Biochemist: Our target is the twitching motility protein PilT from the Terrabacteria group, possibly a single domain of it. The site spans a helical face, neighbouring strands and loops, and both ends of the chain. The binder is a nanobody, numbered sequentially rather than by an antibody scheme.

Target: MSKQEIVYNVKEEIAMIQIIVGAKGKGKTKILIDKANSEIGAVKGNVFYLDKSNKIMYELNNKIRLINVKDYCIETPKEFIGFVCGLIAANHDLQKIYLDSFMKIACTCQEDISDVLDKIEMISTKFQVDFIISISINENDLPDTKKQNVIVAL

Starting binder: EVQLVESGGGVVQPGRSLRLSCAASGFYLMTYDMHWVRQAPGKGLEWIGWIYTRGKTGYNPSLKSLVTISRDDSTNTLYLQMNSLRAEDTAIYYCARDDTYSGGRRSVYWGKGTLVTVSS

Predicted complex (target, then binder):
């Protein structure tokens, strides 16, 4: 049994959506950047990092494409979902998308976030793209159906 | 650069306890599921257990009573506590980071291992 196979045989669940939660300023962006940089070496396809600004450009590995969502007239959750689908359609080998500042880039709020996350989950499953999402919310305020996707609560 | 460095191996007498360490650098342990795996001389790999990002653990049923996996996030170090060691516990012990990807693409990053010899 190969090293890869022994790990596959014991893991019950493959998480395609991973969520990092915590109040603003608790270090979510640093964790997300470090995770992206540590994963890029194993990815053969493209990796995108979506954020509300370009501030972190020099902290990301240059193989990761940073996209400032605010440059593209995204004002509603539907426009954000369309934008994500457009990225996937234009990039056939896209494997991972990191979403920083989720409520700001997706133009959503705590009360409406469940619908947007459901759509991201559908997209992830349909196109086989992993999403790692930073959300400025306390874990208790995240929809119960998404709490199982939380990897870090700050 | 991602690194996993196991330590704490060596020669130990039967019946004793031993704690192995796996120091991680280049990433935060708490953002990955981590595994311990061992290989006895001339034998195949044997999965010991894992720890999820949120700290829940799972173990090989044959080893469950003898081992405990823990993690110290402040030092970014994974631990394997082994109790009541027996000669059959002689093996190279590896820690491993589980990188899960969509579409069945999965990579596992392995440490170099640390040798534990249980001998009188």
């Amino acid at each position: 049994m190969s090293k890869q196979e022994i790990v596959y045989n014991v893991k019950e669940e493959i998480a395609m959506i991973q969520i990092i939660v915590g109040a603003k300023g608790k270090g979510k962006t640093k964790i997300l950047i470090d995770k992206a940089n540590s994963e890029i070496g194993a990815v053969k396809g493209n990796v995108f990092y979506l954020d509300k600004s370009n501030k972190i450009m020099y902290e990301l590995n240059n193989k990761i494409r940073l996209i400032n969502v605010k440059d593209y007239c995204i004002e509603t959750p539907k426009e954000f979902i369309g934008f994500v689908c457009g990225l996937i359609a234009a990039n056939h080998d896209l494997q991972k998308i990191y979403l920083d500042s989720f409520m700001k880039i997706a133009c959503t709020c705590q009360e409406d976030i469940s619908d947007v996350l459901d759509k991201i989950e559908m997209i992830s499953t349909k196109f086989q793209v992993d999403f790692i999402i930073s959300i400025s919310i306390n874990e208790n305020d995240l929809p119960d159906t998404k709490k199982q996707n939380v990897i870090v609560a700050l | 650069e991602v690194q996993l460095v196991e330590s704490g191996g060596g020669v130990v007498q039967p019946g004793r306890s031993l704690r192995l360490s796996c120091a991680a650098s280049g990433f935060y342990l708490m953002t990955y599921d981590m595994h311990w795996v061992r290989q006895a001389p001339g034998k195949g790999l044997e999965w010991i257990g894992w720890i999820y990002t949120r700290g829940k653990t799972g173990y090989n049923p044959s080893l469950k009573s003898l081992v405990t996996i823990s993690r110290d996030d402040s030092t970014n170090t994974l631990y394997l506590q082994m109790n009541s060691l027996r000669a059959e516990d002689t093996a190279i012990y590896y820690c491993a980071r589980d990188d899960t990807y969509s579409g069945g693409r999965r990579s596992v990053y392995w440490g170099k291992g640390t040798l534990v010899t249980v001998s009188s």

Structural biologist: Every structure and binding outcome here is computed, not measured. Each trial edits the best design so far, which we call the template.

Biochemist: What would you anticipate from T53M+S102Y?

Structural biologist: A decline in predicted binding. In the template, CDR2's Thr53 rests on target Ile151 and hydrogen-bonds to its backbone, while the backbone of CDR3's Ser102 bonds to target Asp130. Methionine lacks the hydroxyl and tyrosine adds bulk, but the variant has no reliable pose to show whether either matters.

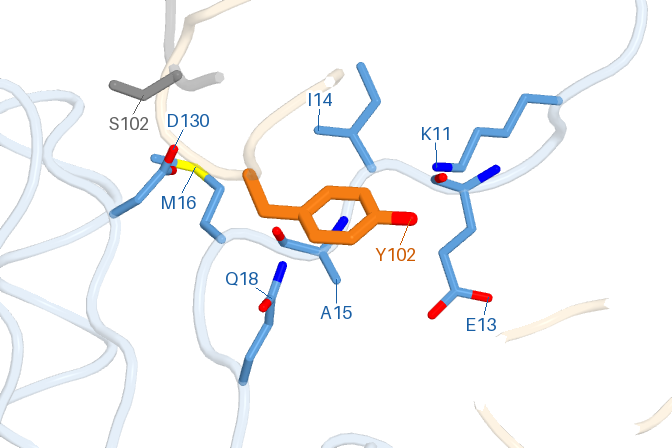
S102Y overlaid on the template's pose near target Met16 and Asp130, with the old side chain gray, the new one orange and target residues blue. The close-ups each come from a single predicted structure, whose polar contacts are dashed; some don't hold up in repeat predictions, and the text doesn't count them.

Biochemist: With G103N+R106G, would binding get stronger?

Structural biologist: No, it is predicted to weaken. In CDR3, Gly103 makes a backbone hydrogen bond to target Gln128, and Arg106 lies against target Val7, Tyr8 and Lys11. Removing one glycine and adding another could reshape the loop, though the variant's placement is uncertain.

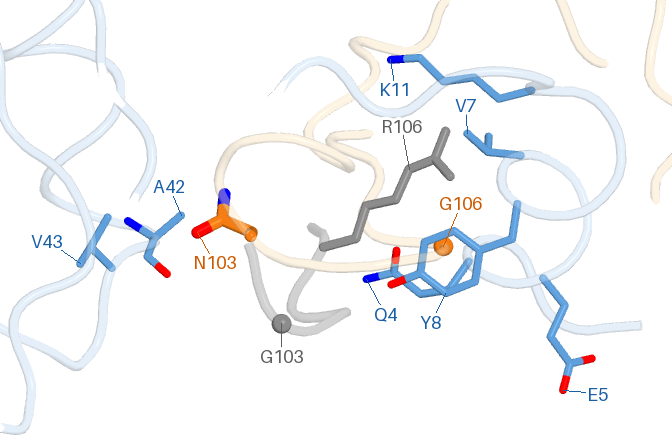
G103N+R106G overlaid on the template's pose, with target Val7, Tyr8 and Lys11.

Biochemist: Is H35M+T100Y tighter or looser than the template?

Structural biologist: Looser, as modelled. CDR1's His35 contacts target Val7, while CDR3's Thr100 hydrogen-bonds to target Lys11 and touches Ile14. A tyrosine ring may be too large there, but the new contacts are unresolved.

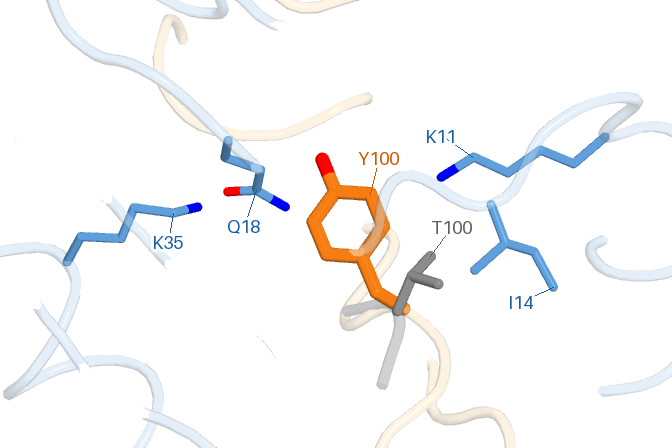
T100Y overlaid on the template's pose, with target Lys11 and Ile14.

Biochemist: Would M30R+R106Y lose grip on the target?

Structural biologist: Yes, its predicted grip loosens, and no dependable pose emerges. CDR1's Met30 sits against target Ile31 and Val152, a nonpolar patch that probably suits a charged arginine poorly. The binder also loses Arg106, so the causes are entangled.

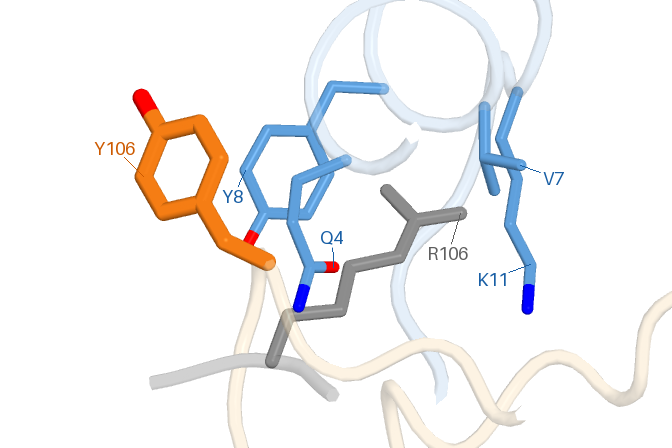
R106Y overlaid on the template's pose, with target Val7, Tyr8 and Lys11.

Biochemist: What do you expect of F27T+Y32E, both in CDR1?

Structural biologist: A computed decline. Binder Phe27 only grazes target Ser38, but Tyr32 hydrogen-bonds to target Ser38 and Glu39. Glutamate would put a negative charge beside that acid, so repulsion is plausible, although the variant cannot be placed with confidence.

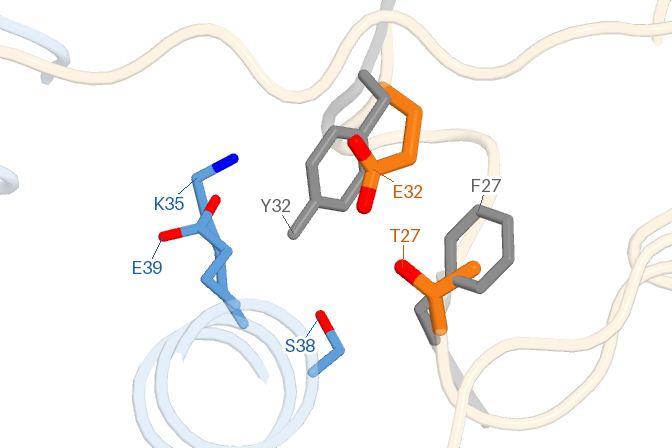
F27T+Y32E overlaid on the template's pose, with target Lys35, Ser38 and Glu39.

Biochemist: Would T31I+R106Y strengthen binding?

Structural biologist: No, the prediction is weaker binding. CDR1's Thr31 bonds to target Lys35 through its backbone, which isoleucine could also do, and tyrosine again replaces the binder's arginine beside target Tyr8. With no trustworthy pose, the contacts leave this unexplained.

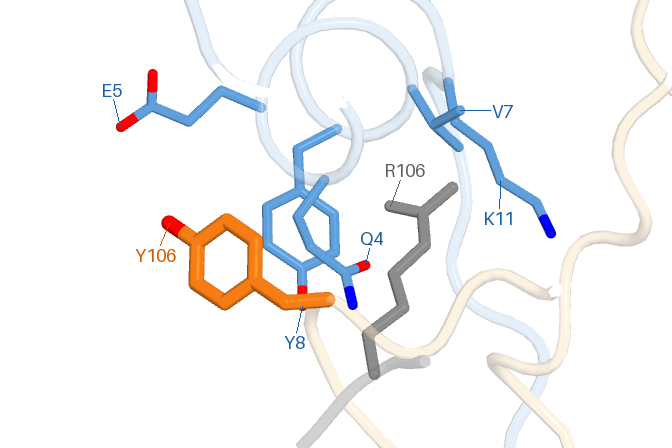
R106Y overlaid on the template's pose, with target Gln4, Glu5 and Tyr8.

Biochemist: Is S102A+R106Y a tighter or a looser binder?

Structural biologist: Looser, by prediction, with its position unsettled. Alanine could in principle keep binder Ser102's backbone bond to target Asp130. R106Y now appears in three declines, which casts suspicion on it without isolating it.

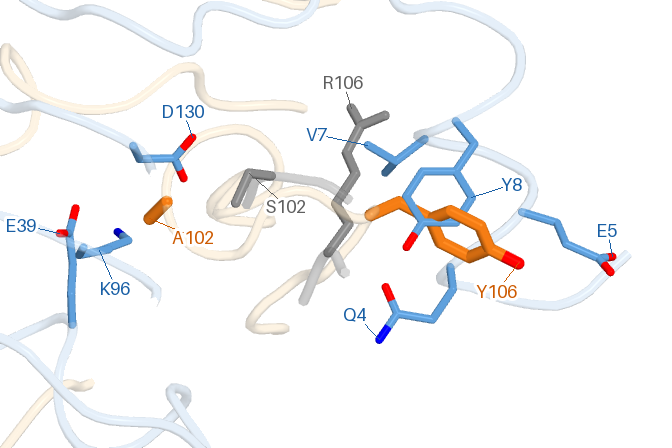
S102A+R106Y overlaid on the template's pose, with target Tyr8, Lys96 and Asp130.

Biochemist: Would R106V+V108Y loosen the grip?

Structural biologist: Yes, in the model. CDR3's Val108 lies against target Gln4 and Val7, on the same N-terminal stretch that binder Arg106 touches. Shrinking one side chain and enlarging the other may spoil that fit, but the new arrangement is uncertain.

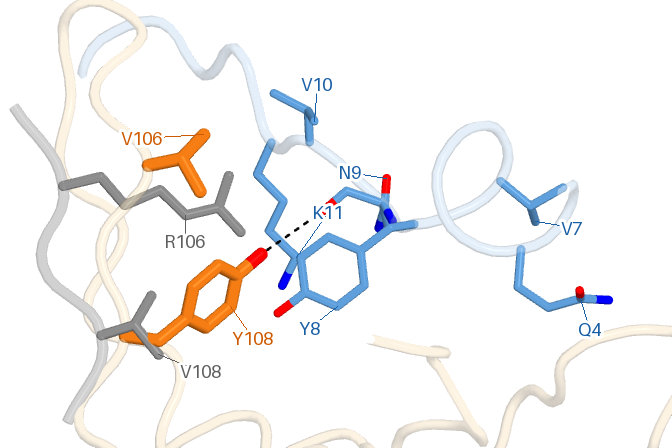
R106V+V108Y with target Gln4, Val7, Tyr8 and Lys11.

Biochemist: What outcome would R106Y+S107N bring?

Structural biologist: A predicted decline, so the starting design remains the template. CDR3's Ser107 only brushes target Gln4 and Ala42, leaving little to lose directly. Tyrosine at binder position 106 is again a suspect, with no firm pose to confirm it.

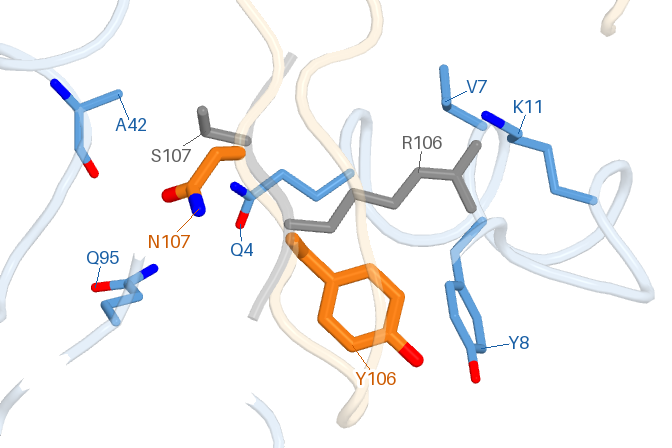
R106Y+S107N with target Gln4, Tyr8 and Ala42.

Biochemist: If the binder carried F27M+Y52R, would binding get stronger?

Structural biologist: Yes, far stronger by prediction, and this becomes the template. Binder Met27 just skims target Asp34 and Ser38, and neither tyrosine nor arginine at CDR2 position 52 holds a steady contact here. Binder Tyr28 now bonds to target Asp34 through its backbone instead of its side chain, and Thr31 settles against target Lys35. These small shifts hardly explain so large a gain.

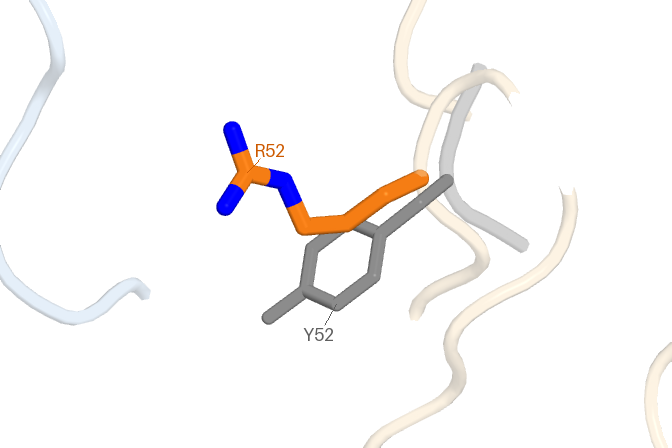
Y52R, with no target residue close enough to be drawn.

Biochemist: Against that template, is Y28R+H35F tighter or looser?

Structural biologist: Far looser, as computed, and without a reliable pose. CDR1's Tyr28 lies across target Lys30, Ile31 and Asp34, hydrogen-bonding to the lysine, which might repel an arginine. Phenylalanine also replaces binder His35 beside target Val7, so either edit could be responsible.

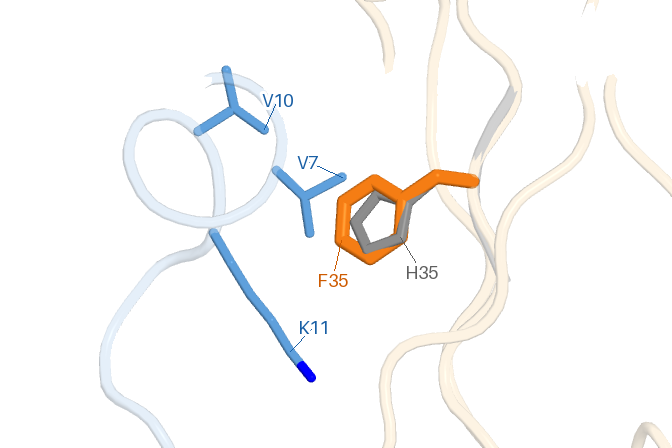
H35F overlaid on the template's pose, with target Val7, Val10 and Lys11.

Biochemist: Would Y28W+D33E lose grip?

Structural biologist: Yes, its modelled grip loosens. Binder Trp28 still meets target Ile31 and Asp34 but gives up Lys30. Also in CDR1, Asp33 has a salt bridge to target Lys11 that the longer Glu33 fails to keep, despite having the same charge. Both losses may contribute.

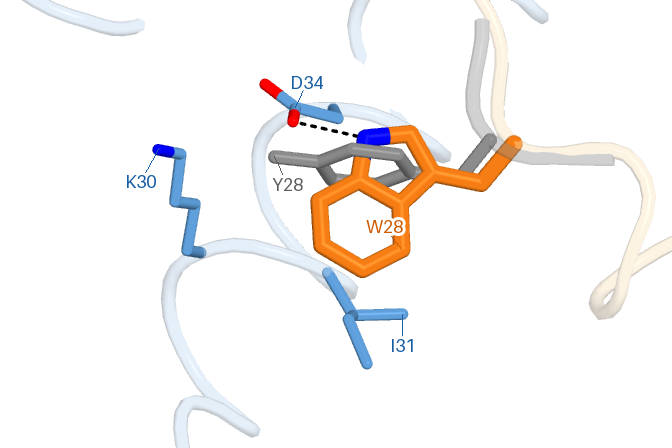
Y28W with target Lys30, Ile31 and Asp34.

Biochemist: What would you anticipate from M27S+T31Y?

Structural biologist: A large predicted decline. Binder Ser27 remains peripheral, while Tyr31 contacts target Ile31 and Lys35 but loses threonine's backbone bond to that lysine. Binder Tyr28 lets go of target Ile31, and binder Met30 of target Val152. The new ring seems to unsettle its neighbours, outweighing hydrogen bonds gained in CDR3.

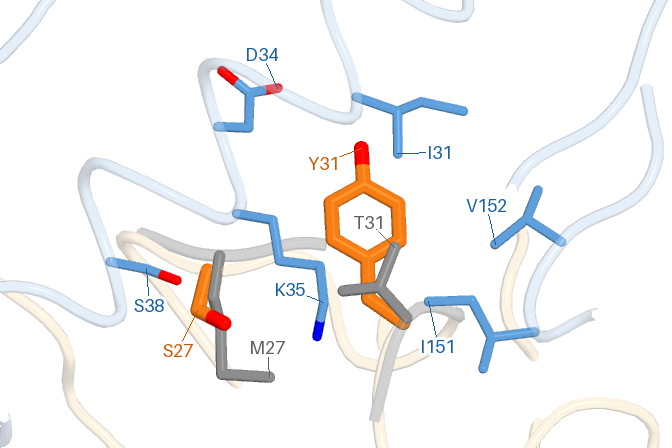
M27S+T31Y with target Ile31, Lys35, Ser38 and Val152.

Biochemist: Would Y28M+H35M bind more strongly?

Structural biologist: Yes, it is predicted to, and both edits join the template. Binder Met28 loses the hydrogen bond to target Lys30 but still covers Lys30, Ile31 and Asp34, keeping the backbone bond to the last. Binder Met35 meets target Tyr8, where histidine met Val7. Flexible nonpolar chains may suit both surfaces. H35M also appears in the decline with T100Y, so its partner edit or background evidently matters.

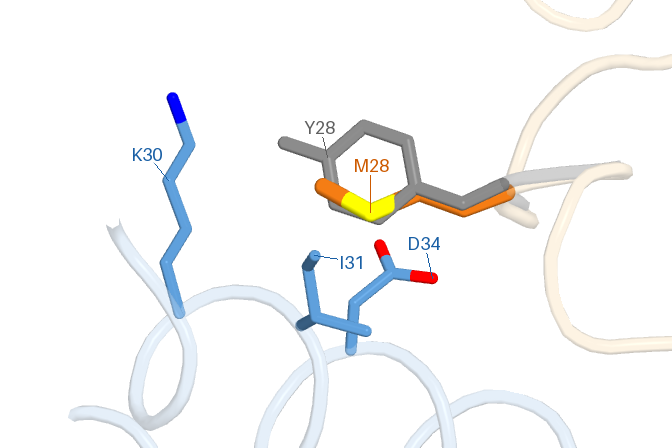
Y28M with target Lys30, Ile31 and Asp34.

Biochemist: Is R54N+R105N tighter or looser?

Structural biologist: Far looser in the prediction. CDR2's Arg54 forms a salt bridge with target Glu139 and lies along Val150 and Ile151, whereas the short, neutral Asn54 makes no lasting contact. CDR3 position 105 scarcely reaches the target before or after, so losing Arg54 is the likelier cause.

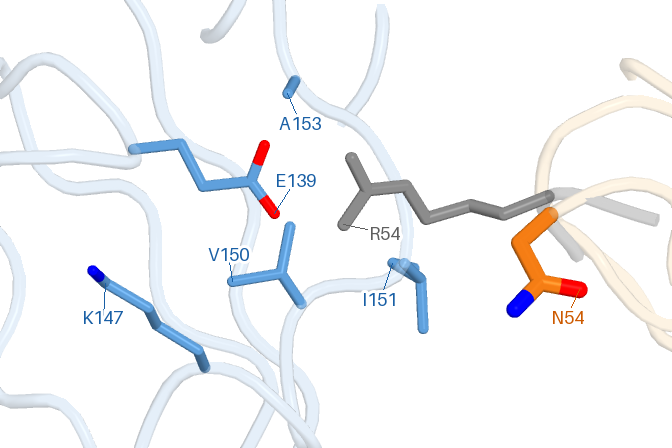
R54N with target Glu139, Val150 and Ile151.

Biochemist: Would R106F+S107L lose grip on the target?

Structural biologist: No, its computed grip tightens, and it becomes the template. Binder Arg106 rests on target Tyr8 and Lys11, while Phe106 merely grazes Gln4. Binder Leu107 takes over the contact with target Tyr8, where serine offered nothing. Leucine against an aromatic ring, and one less positive charge near a lysine, could both help. Elsewhere, binder Thr100 gains a backbone bond to target Lys96, and Ser102 trades its bond to target Asp130 for one to Gln95.

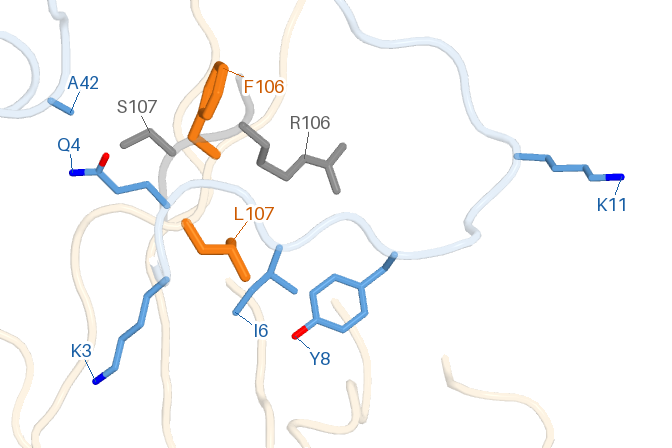
R106F+S107L with target Gln4, Tyr8 and Lys11.

Biochemist: What do you expect of M35V+Y101N?

Structural biologist: Essentially no change in predicted binding, so the template stays. Binder Val35 no longer reaches target Tyr8. CDR3's Tyr101 contacts target Val43, Gln95 and Asp130, whereas Asn101 makes only glancing contacts. New contacts between binder Ser102 and target Gln128 may compensate, but it is unclear why the losses cost so little.

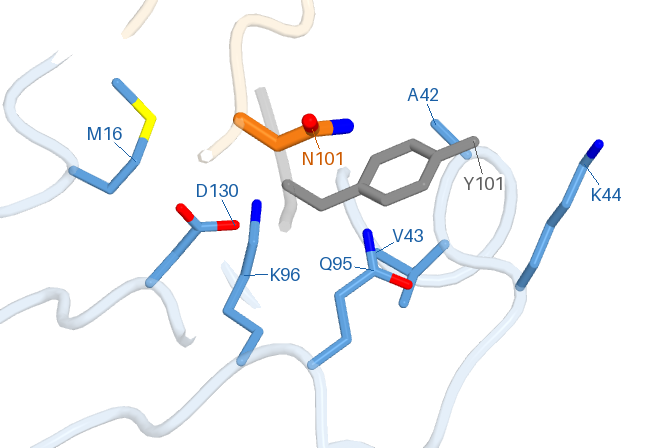
Y101N with target Val43, Gln95 and Asp130.

Biochemist: Which design comes out best overall?

Structural biologist: The one carrying F27M+Y28M+H35M+Y52R+R106F+S107L. It is predicted to bind far better than the start, with a confidently modelled interface.

Its sequence: EVQLVESGGGVVQPGRSLRLSCAASGMMLMTYDMMWVRQAPGKGLEWIGWIRTRGKTGYNPSLKSLVTISRDDSTNTLYLQMNSLRAEDTAIYYCARDDTYSGGRFLVYWGKGTLVTVSS

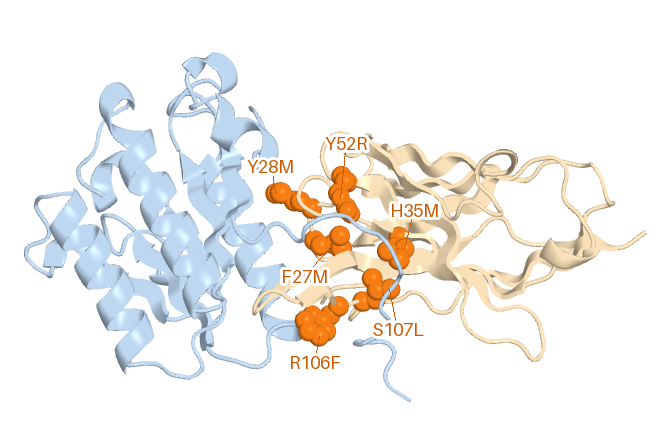
The whole final complex, with the target pale blue, the binder pale orange and side chains that differ from the start as orange spheres.

Biochemist: So what does this target want from a binder?

Structural biologist: The edits come in pairs, so individual roles are inferred. In CDR1, the predictions favor flexible nonpolar side chains at 28 and 30 around target Ile31, a small residue at 31, and tyrosine at 32 beside target Ser38 and Glu39. In CDR2 they favor long, positive side chains: Arg54 reaches target Glu139, and in the final complex Arg52 and Lys56 both pair with target Glu12. In CDR3 they favor a compact Thr100, and Leu107 against target Tyr8 with Phe106 alongside. Binder positions 35 and 101 appear more forgiving.

The predictions argue most strongly against shortening binder Arg54, putting a bulky ring at 31, or combining arginine at 28 with phenylalanine at 35. They also disfavor arginine at 30, an acid at 32, and tyrosine at 106 in every pairing tried.